Side-chain choices in a minibinder for a HicB-like antitoxin

The starting design was a 65-residue minibinder that laid its first helix along a helix of the target, while its second helix and nearby loops rested against the neighboring strands. The target was a HicB-like antitoxin domain-containing protein from the Microgenomates group. All structures and binding outcomes here were computed, not measured.

Target sequence: MKTSILRYNVIIRKENRTFIAYVPSLGISDFGKTLEEAKRHVREAITCHIEGLIKTATEVPPPDAEEYYISYAEIPVPAGIKFAF

Starting design: PPEERREAYREYREAVLERAIRRLEEGASPGFVREMLEPYEEVFKILGISLDEFLRMVEERRAAQ

Predicted complex (target, then binder):
């Protein structure tokens, strides 16, 4: 049996004492008490999700590109702006 | 969906259920677990259950352990 490897990028943020791992291309997330736990949990989530898509004959999103860049931009704004939470 | 595909959806739901239970057993807040489950609402809808009903199934299965 031949296997393929699918790559999906993971973005992890910390919220209070929880690490939340988000997979943009699949729209799924998982979390953990440590960075390593969140990574393990999201790998499980990806596996579960892809297996579910295959079993239900649903299209599997293509793998992410090998080169992927995350950046930021800093925008000056007037003081006192209120944010939607 | 055809009846044979409904069984695949039930298996998918079971895999998601087990993940949710494990997170709660590990002490995760119910709010984070709910957020984790939101992407699967279409799977639940196909099976005729809501996210709230699914969360009750998680709690019931967990309490039975």
């Amino acid at each position: 049996m031949k296997t393929s490897i699918l790559r999906y990028n993971v973005i992890i943020r910390k919220e209070n004492r929880t690490f939340i791992a988000y997979v943009p291309s699949l729209g799924i997330s998982d979390f953990g008490k440590t960075l390593e736990e969140a990574k393990r949990h999201v790998r499980e989530a990806i596996t579960c999700h892809i297996e579910g898509l295959i079993k239900t004959a649903t299209e599997v999103p293509p793998p992410d590109a090998e080169e992927y860049y995350i950046s930021y931009a800093e925008i000056p704004v007037p003081a006192g702006i209120k944010f939607a939470f | 969906p055809p009846e044979e595909r409904r069984e695949a959806y039930r298996e998918y739901r079971e895999a998601v259920l087990e993940r949710a239970i494990r997170r709660l057993e590990e002490g995760a807040s119910p709010g984070f677990v709910r957020e984790m489950l939101e992407p699967y609402e279409e799977v639940f809808k196909i099976l005729g259950i809501s996210l709230d009903e699914f969360l009750r199934m998680v709690e019931e299965r967990r309490a039975a352990q």

Each trial mutated the best design so far, the incumbent, and was compared with it. Mutations were carried forward only when the variant became the new incumbent.

Trial 1 was p.Tyr12Phe, in the first helix, where the tyrosine hydrogen-bonded to target His49 and packed against it and Gly52. The mutation was predicted to stabilize the complex, and the variant became the incumbent. Phe12 kept both packing partners and added Thr56, while binder Tyr40 took up a hydrogen bond to His49. A purely nonpolar ring probably suited the surface over this glycine better.

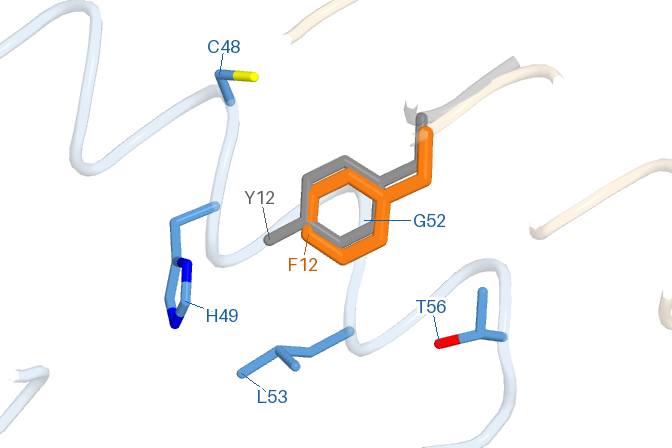
The p.Tyr12Phe site near target His49, Gly52 and Thr56, with the old side chain gray, the new one orange and target residues blue. Each close-up shows one of several predicted models, with close polar atoms joined by dashes; some don't hold up in repeat predictions, and the text doesn't count them.

Trial 2, p.Ala8Leu, enlarged a first-helix alanine lying against target Lys55 and Thr56. The calculation disfavored it. Leucine touched only Lys55, suggesting that it could not settle where the methyl group had fitted.

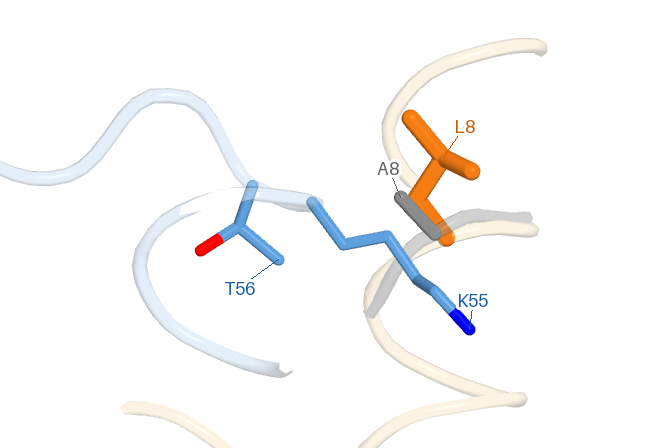
The p.Ala8Leu site beside target Lys55 and Thr56.

Trial 3 was p.Arg19Phe. This first-helix arginine formed a salt bridge with target Asp30 and lay across Ala45 and Cys48. The variant was a poorer predicted binder. The ring met Glu44 and Ala45 but left Asp30 and Cys48, and binder Phe12 lost touch with target His49. A bulky, rigid group with no polar atom to offer Asp30 may have fitted awkwardly.

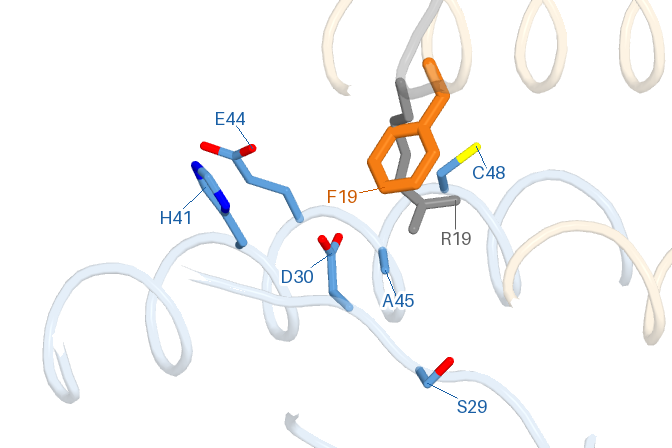
The p.Arg19Phe site with target Asp30, Glu44, Ala45 and Cys48.

Trial 4 combined p.Val16Leu + p.Phe32Lys + p.Tyr40His. Val16 in the first helix grazed target Cys48, Phe32 in the second covered Thr18, Ile20 and Phe31, and loop residue Tyr40 hydrogen-bonded to His49. Predicted binding was essentially unchanged, so the incumbent stayed. Leu16 still grazed Cys48, Lys32 traded Thr18 for a salt bridge with target Glu15, and His40 touched His49 without the hydrogen bond. Gains and losses may have cancelled.

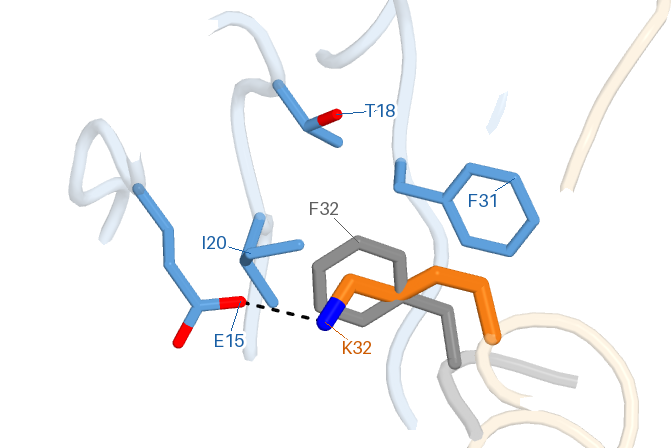
The p.Phe32Lys site with target Glu15, Thr18, Ile20 and Phe31.

Trial 5, p.Arg19Met, again replaced the arginine that reached target Asp30, Ala45 and Cys48. The calculation had no clear preference. Methionine gave up the salt bridge but kept Ala45 and Cys48, which suggested that flexible nonpolar packing could stand in for the charged side chain.

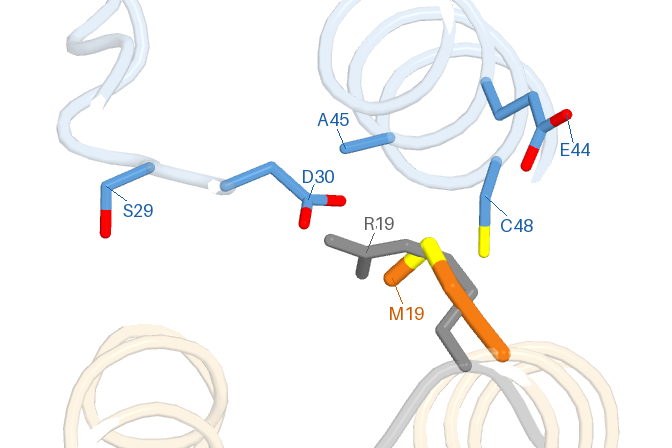
The p.Arg19Met site with target Asp30, Ala45 and Cys48.

Trial 6, p.Arg19His, put a small polar ring in place of that same partner of target Asp30. Expected binding remained about level. Histidine hydrogen-bonded to Asp30 and packed against Glu44 and Ala45. Its packing resembled phenylalanine's, so the polar link may explain why this ring was tolerated.

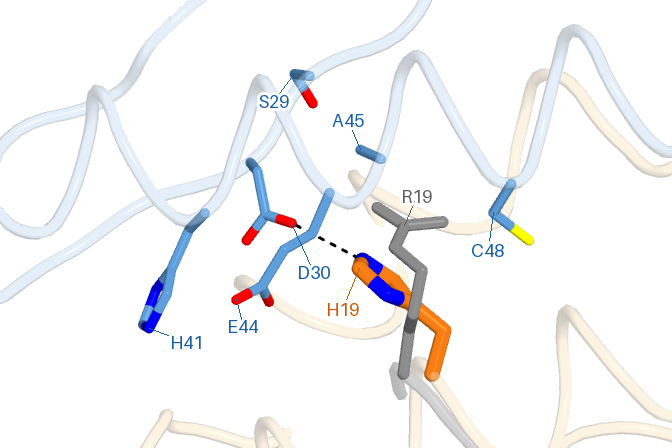
The p.Arg19His site with target Asp30, Glu44 and Ala45.

Trial 7 made three first-helix mutations, p.Tyr9Lys + p.Ala15Lys + p.Arg22Phe. Tyr9 had rested on target Thr56, Ala15 had brushed Cys48, and Arg22 had paired with Glu44. The set was predicted to destabilize the complex severely. No reliable bound arrangement emerged, leaving no new contacts to interpret and no single mutation to blame.

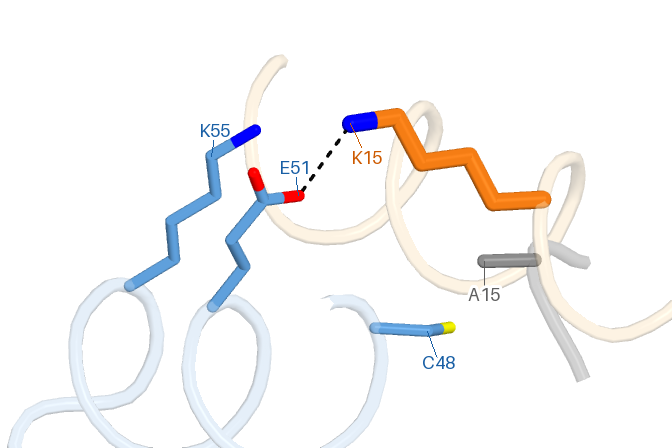
The p.Ala15Lys site near target Cys48, Glu51 and Lys55.

Trial 8, p.Tyr9Asn, changed only the tyrosine lying on target Thr56. The variant was expected to be a much weaker binder. It could not be placed on the target with confidence, perhaps because a short polar amide lacked the ring's broad packing surface.

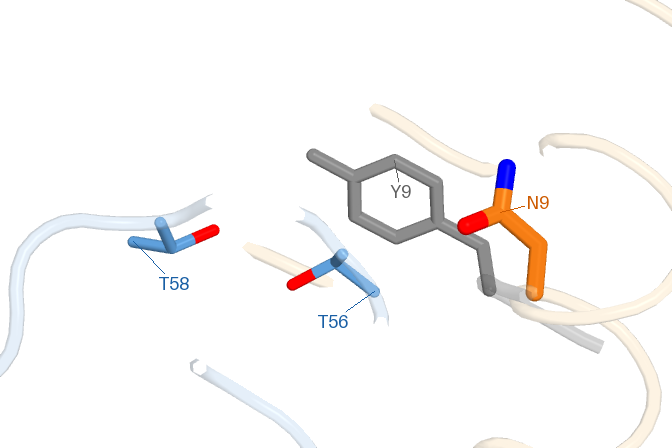
The p.Tyr9Asn variant laid onto the earlier design's pose, near target Thr56 and Thr58.

Trial 9 was p.Phe12His, at the ring that contacted target His49, Gly52 and Thr56. This was predicted to diminish binding. Histidine retained only Gly52. Together with the tyrosine comparison, that pointed to a preference for a broad, nonpolar ring here.

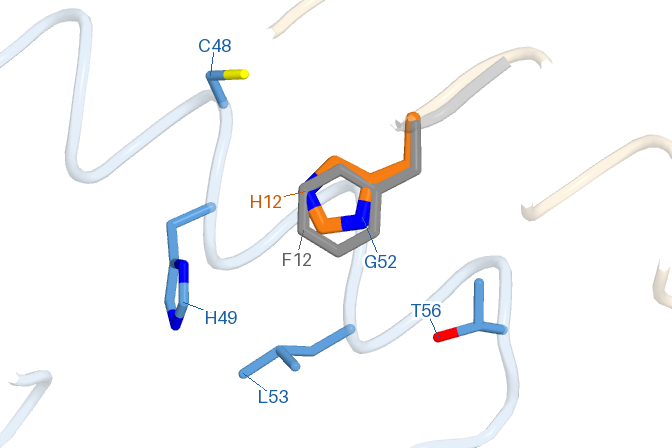
The p.Phe12His site with target His49, Gly52 and Thr56.

Trial 10, p.Pro39Tyr, altered a loop proline nestled against target strand residues Gly27 and Ile28. The calculation strongly disfavored it. The binder's position became uncertain; possibly the loop needed proline's restricted backbone, or the strand left too little room for tyrosine.

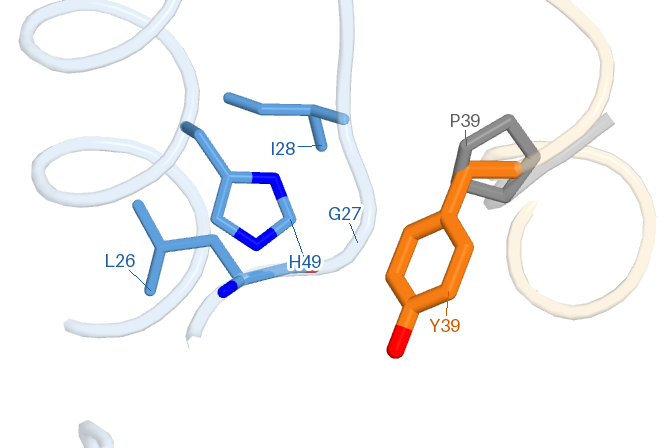
The p.Pro39Tyr site near target Gly27, Ile28 and His49.

Trial 11, p.Arg22Lys, preserved the positive charge of the residue paired with target Glu44. It made little difference to predicted binding. Lysine found no lasting target contact, so this salt bridge apparently contributed little.

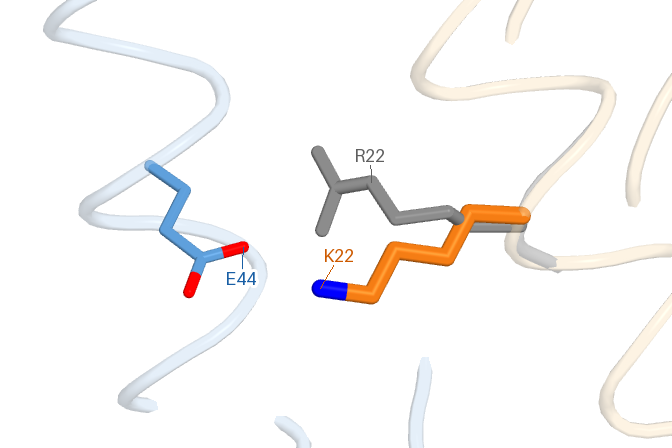
The p.Arg22Lys site opposite target Glu44.

Trial 12 brought together p.Arg5Lys + p.Arg22Glu + p.Val33Ile. Arg5, early in the first helix, skimmed target Thr56 and Ala57, Arg22 bridged to Glu44, and second-helix Val33 lightly touched Phe31. The result was a poorer predicted binder. Lys5 only skimmed Thr56, the other two held no steady contact, and binder Met36 lost target Phe31. Repulsion between Glu22 and target Glu44 was plausible, as was disturbed second-helix packing, but the effects could not be separated.

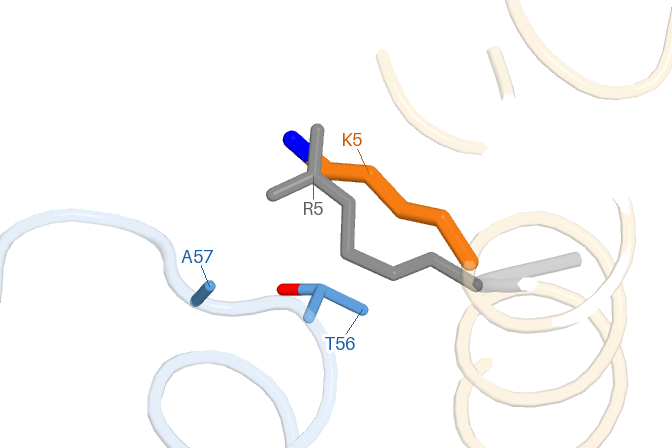
The p.Arg5Lys site beside target Thr56 and Ala57.

Trial 13 was p.Glu11Tyr, at a first-helix glutamate that both packed against target Lys55 and formed a salt bridge with it. The mutation was predicted to diminish binding sharply. Tyrosine kept the packing without the charge pairing. Losing an acid beside the lysine probably mattered, although that one contact may not explain so large an effect.

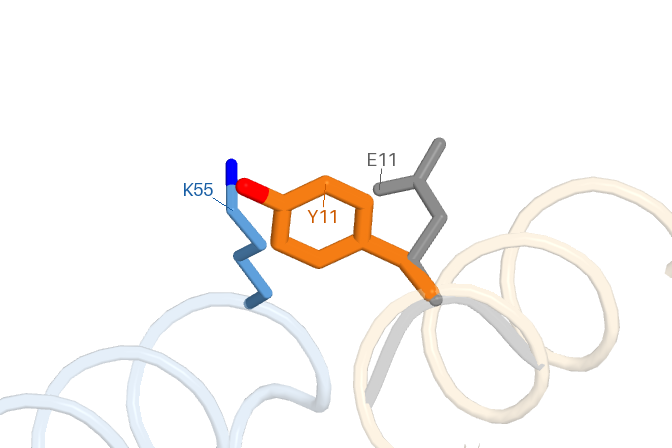
The p.Glu11Tyr site opposite target Lys55.

Trial 14, p.Ala28Thr, changed an alanine that touched target Phe31 from the loop between the first two helices. The calculation favored it, and it joined Phe12 in the incumbent. Threonine still touched Phe31. Elsewhere, binder Phe12, Phe32 and Tyr40 gained packing with target Cys48, Glu15 and Ile28, respectively, while binder Glu11 and Arg22 lost their salt bridges. A small repositioning may have helped, but these mixed changes gave no clear explanation.

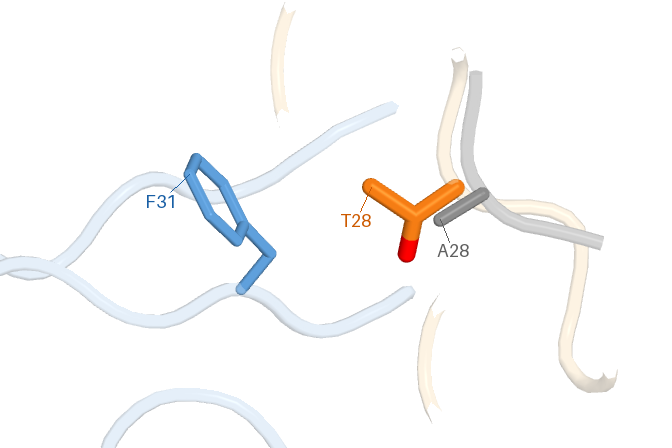
The p.Ala28Thr site beside target Phe31.

Trial 15 was p.Ala8Ser + p.Arg19Leu + p.Arg23Asn. Ala8 had contacted target Lys55 and Thr56, and Arg19 had reached Asp30, Ala45 and Cys48. Arg23, a helical turn further on, had bridged to both Asp30 and Glu44 and hydrogen-bonded to His41. The variant was a far poorer predicted binder, with no dependable placement on the target. Removing both arginines may have left Asp30 without a partner, though no mutation's share was isolated.

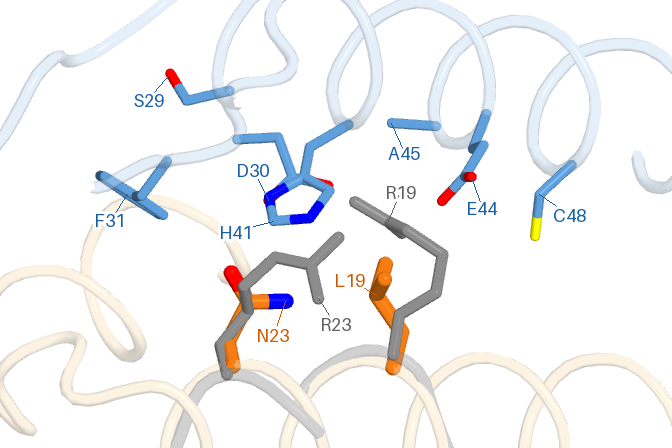
The p.Arg19Leu + p.Arg23Asn sites, with the variant laid onto the earlier design's pose, near target Asp30, His41 and Glu44.

Trial 16 tested p.Phe32Lys alone, where the ring now lay against target Glu15, Thr18, Ile20 and Phe31. It was predicted to destabilize the complex. Lysine kept Ile20 and Phe31 and paired with Glu15, but lost Thr18 and approached the target's positively charged Arg13. The salt bridge probably failed to repay the lost aromatic packing and the repulsion. In trial 4, the different surrounding sequence may have masked this cost.

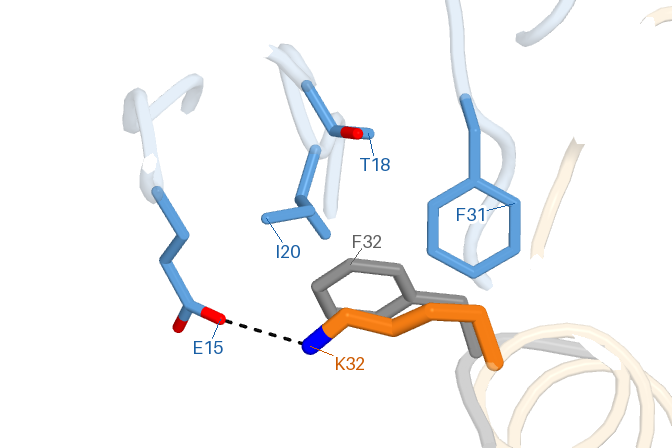
The p.Phe32Lys site among target Glu15, Thr18, Ile20 and Phe31.

Trial 17, p.Tyr9Val, put a small branched side chain in place of the tyrosine resting on target Thr56. The variant was expected to be a far weaker binder. Valine still packed against Thr56, so the contacts did not explain the loss. Since asparagine had also fared badly, the ring's size may have mattered, and both replacements are also relatively poor helix formers.

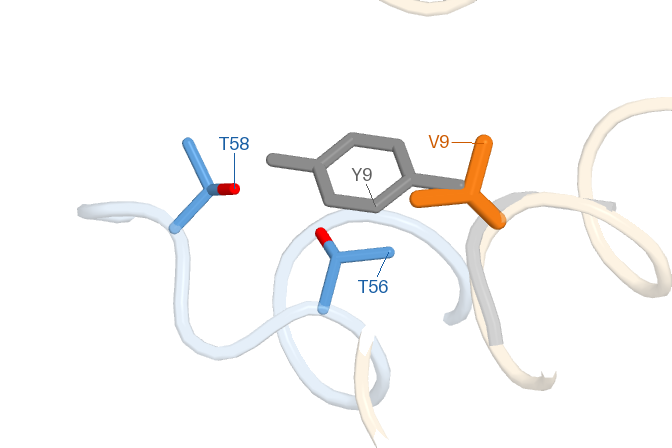
The p.Tyr9Val site near target Thr56 and Thr58.

Trial 18 combined p.Val16Leu + p.Arg19Leu + p.Glu25Gln in the first helix. Val16 scarcely reached target Cys48, Arg19 engaged Asp30, Ala45 and Cys48, and Glu25 had no steady target partner. The combination was predicted to boost binding and became the incumbent. Both leucines packed against Cys48, Leu19 also covered Ala45, and Gln25 stayed off the interface. Binder Glu11 and Arg22 regained their salt bridges. Fuller nonpolar coverage, with Arg23 still serving Asp30, was a plausible reason, but the credit belonged to the set.

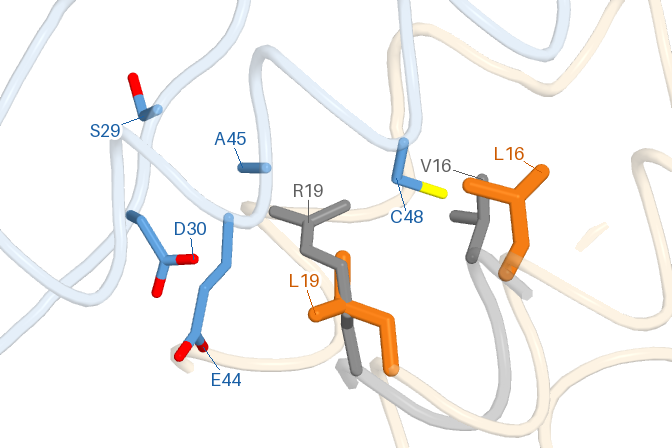
The p.Val16Leu + p.Arg19Leu sites with target Asp30, Ala45 and Cys48.

That variant was the best design overall, carrying p.Tyr12Phe + p.Val16Leu + p.Arg19Leu + p.Glu25Gln + p.Ala28Thr. It was a far better predicted binder than the starting design, and its interface was modelled with confidence.

Final design: PPEERREAYREFREALLELAIRRLQEGTSPGFVREMLEPYEEVFKILGISLDEFLRMVEERRAAQ

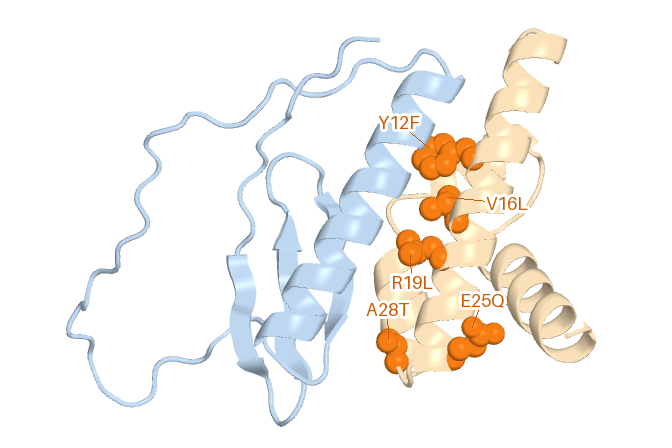
The whole final complex, with the target pale blue, the binder pale orange and the side chains that differ from the start as orange spheres.

Along the target's helix, the predictions favored a largely nonpolar binder face: small Ala8 and aromatic Tyr9 against target Thr56, Phe12 over target Gly52, and Leu16 with Leu19 covering target Ala45 and Cys48. Charged binder residues flanked this strip, with Glu11 facing target Lys55 and Arg23 bridging target Asp30 and Glu44, while position 22 accepted arginine or lysine. Against the strands, the calculation preferred binder Phe32 on target Thr18 and Phe31, and compact Pro39 on target Ile28. It also favored threonine at binder position 28, although that residue had no steady target contact in the final model. The predictions argued against leucine at binder position 8, smaller side chains at 9, a more polar ring at 12, tyrosine at 11 or 39, phenylalanine at 19 and, on its own, lysine at 32.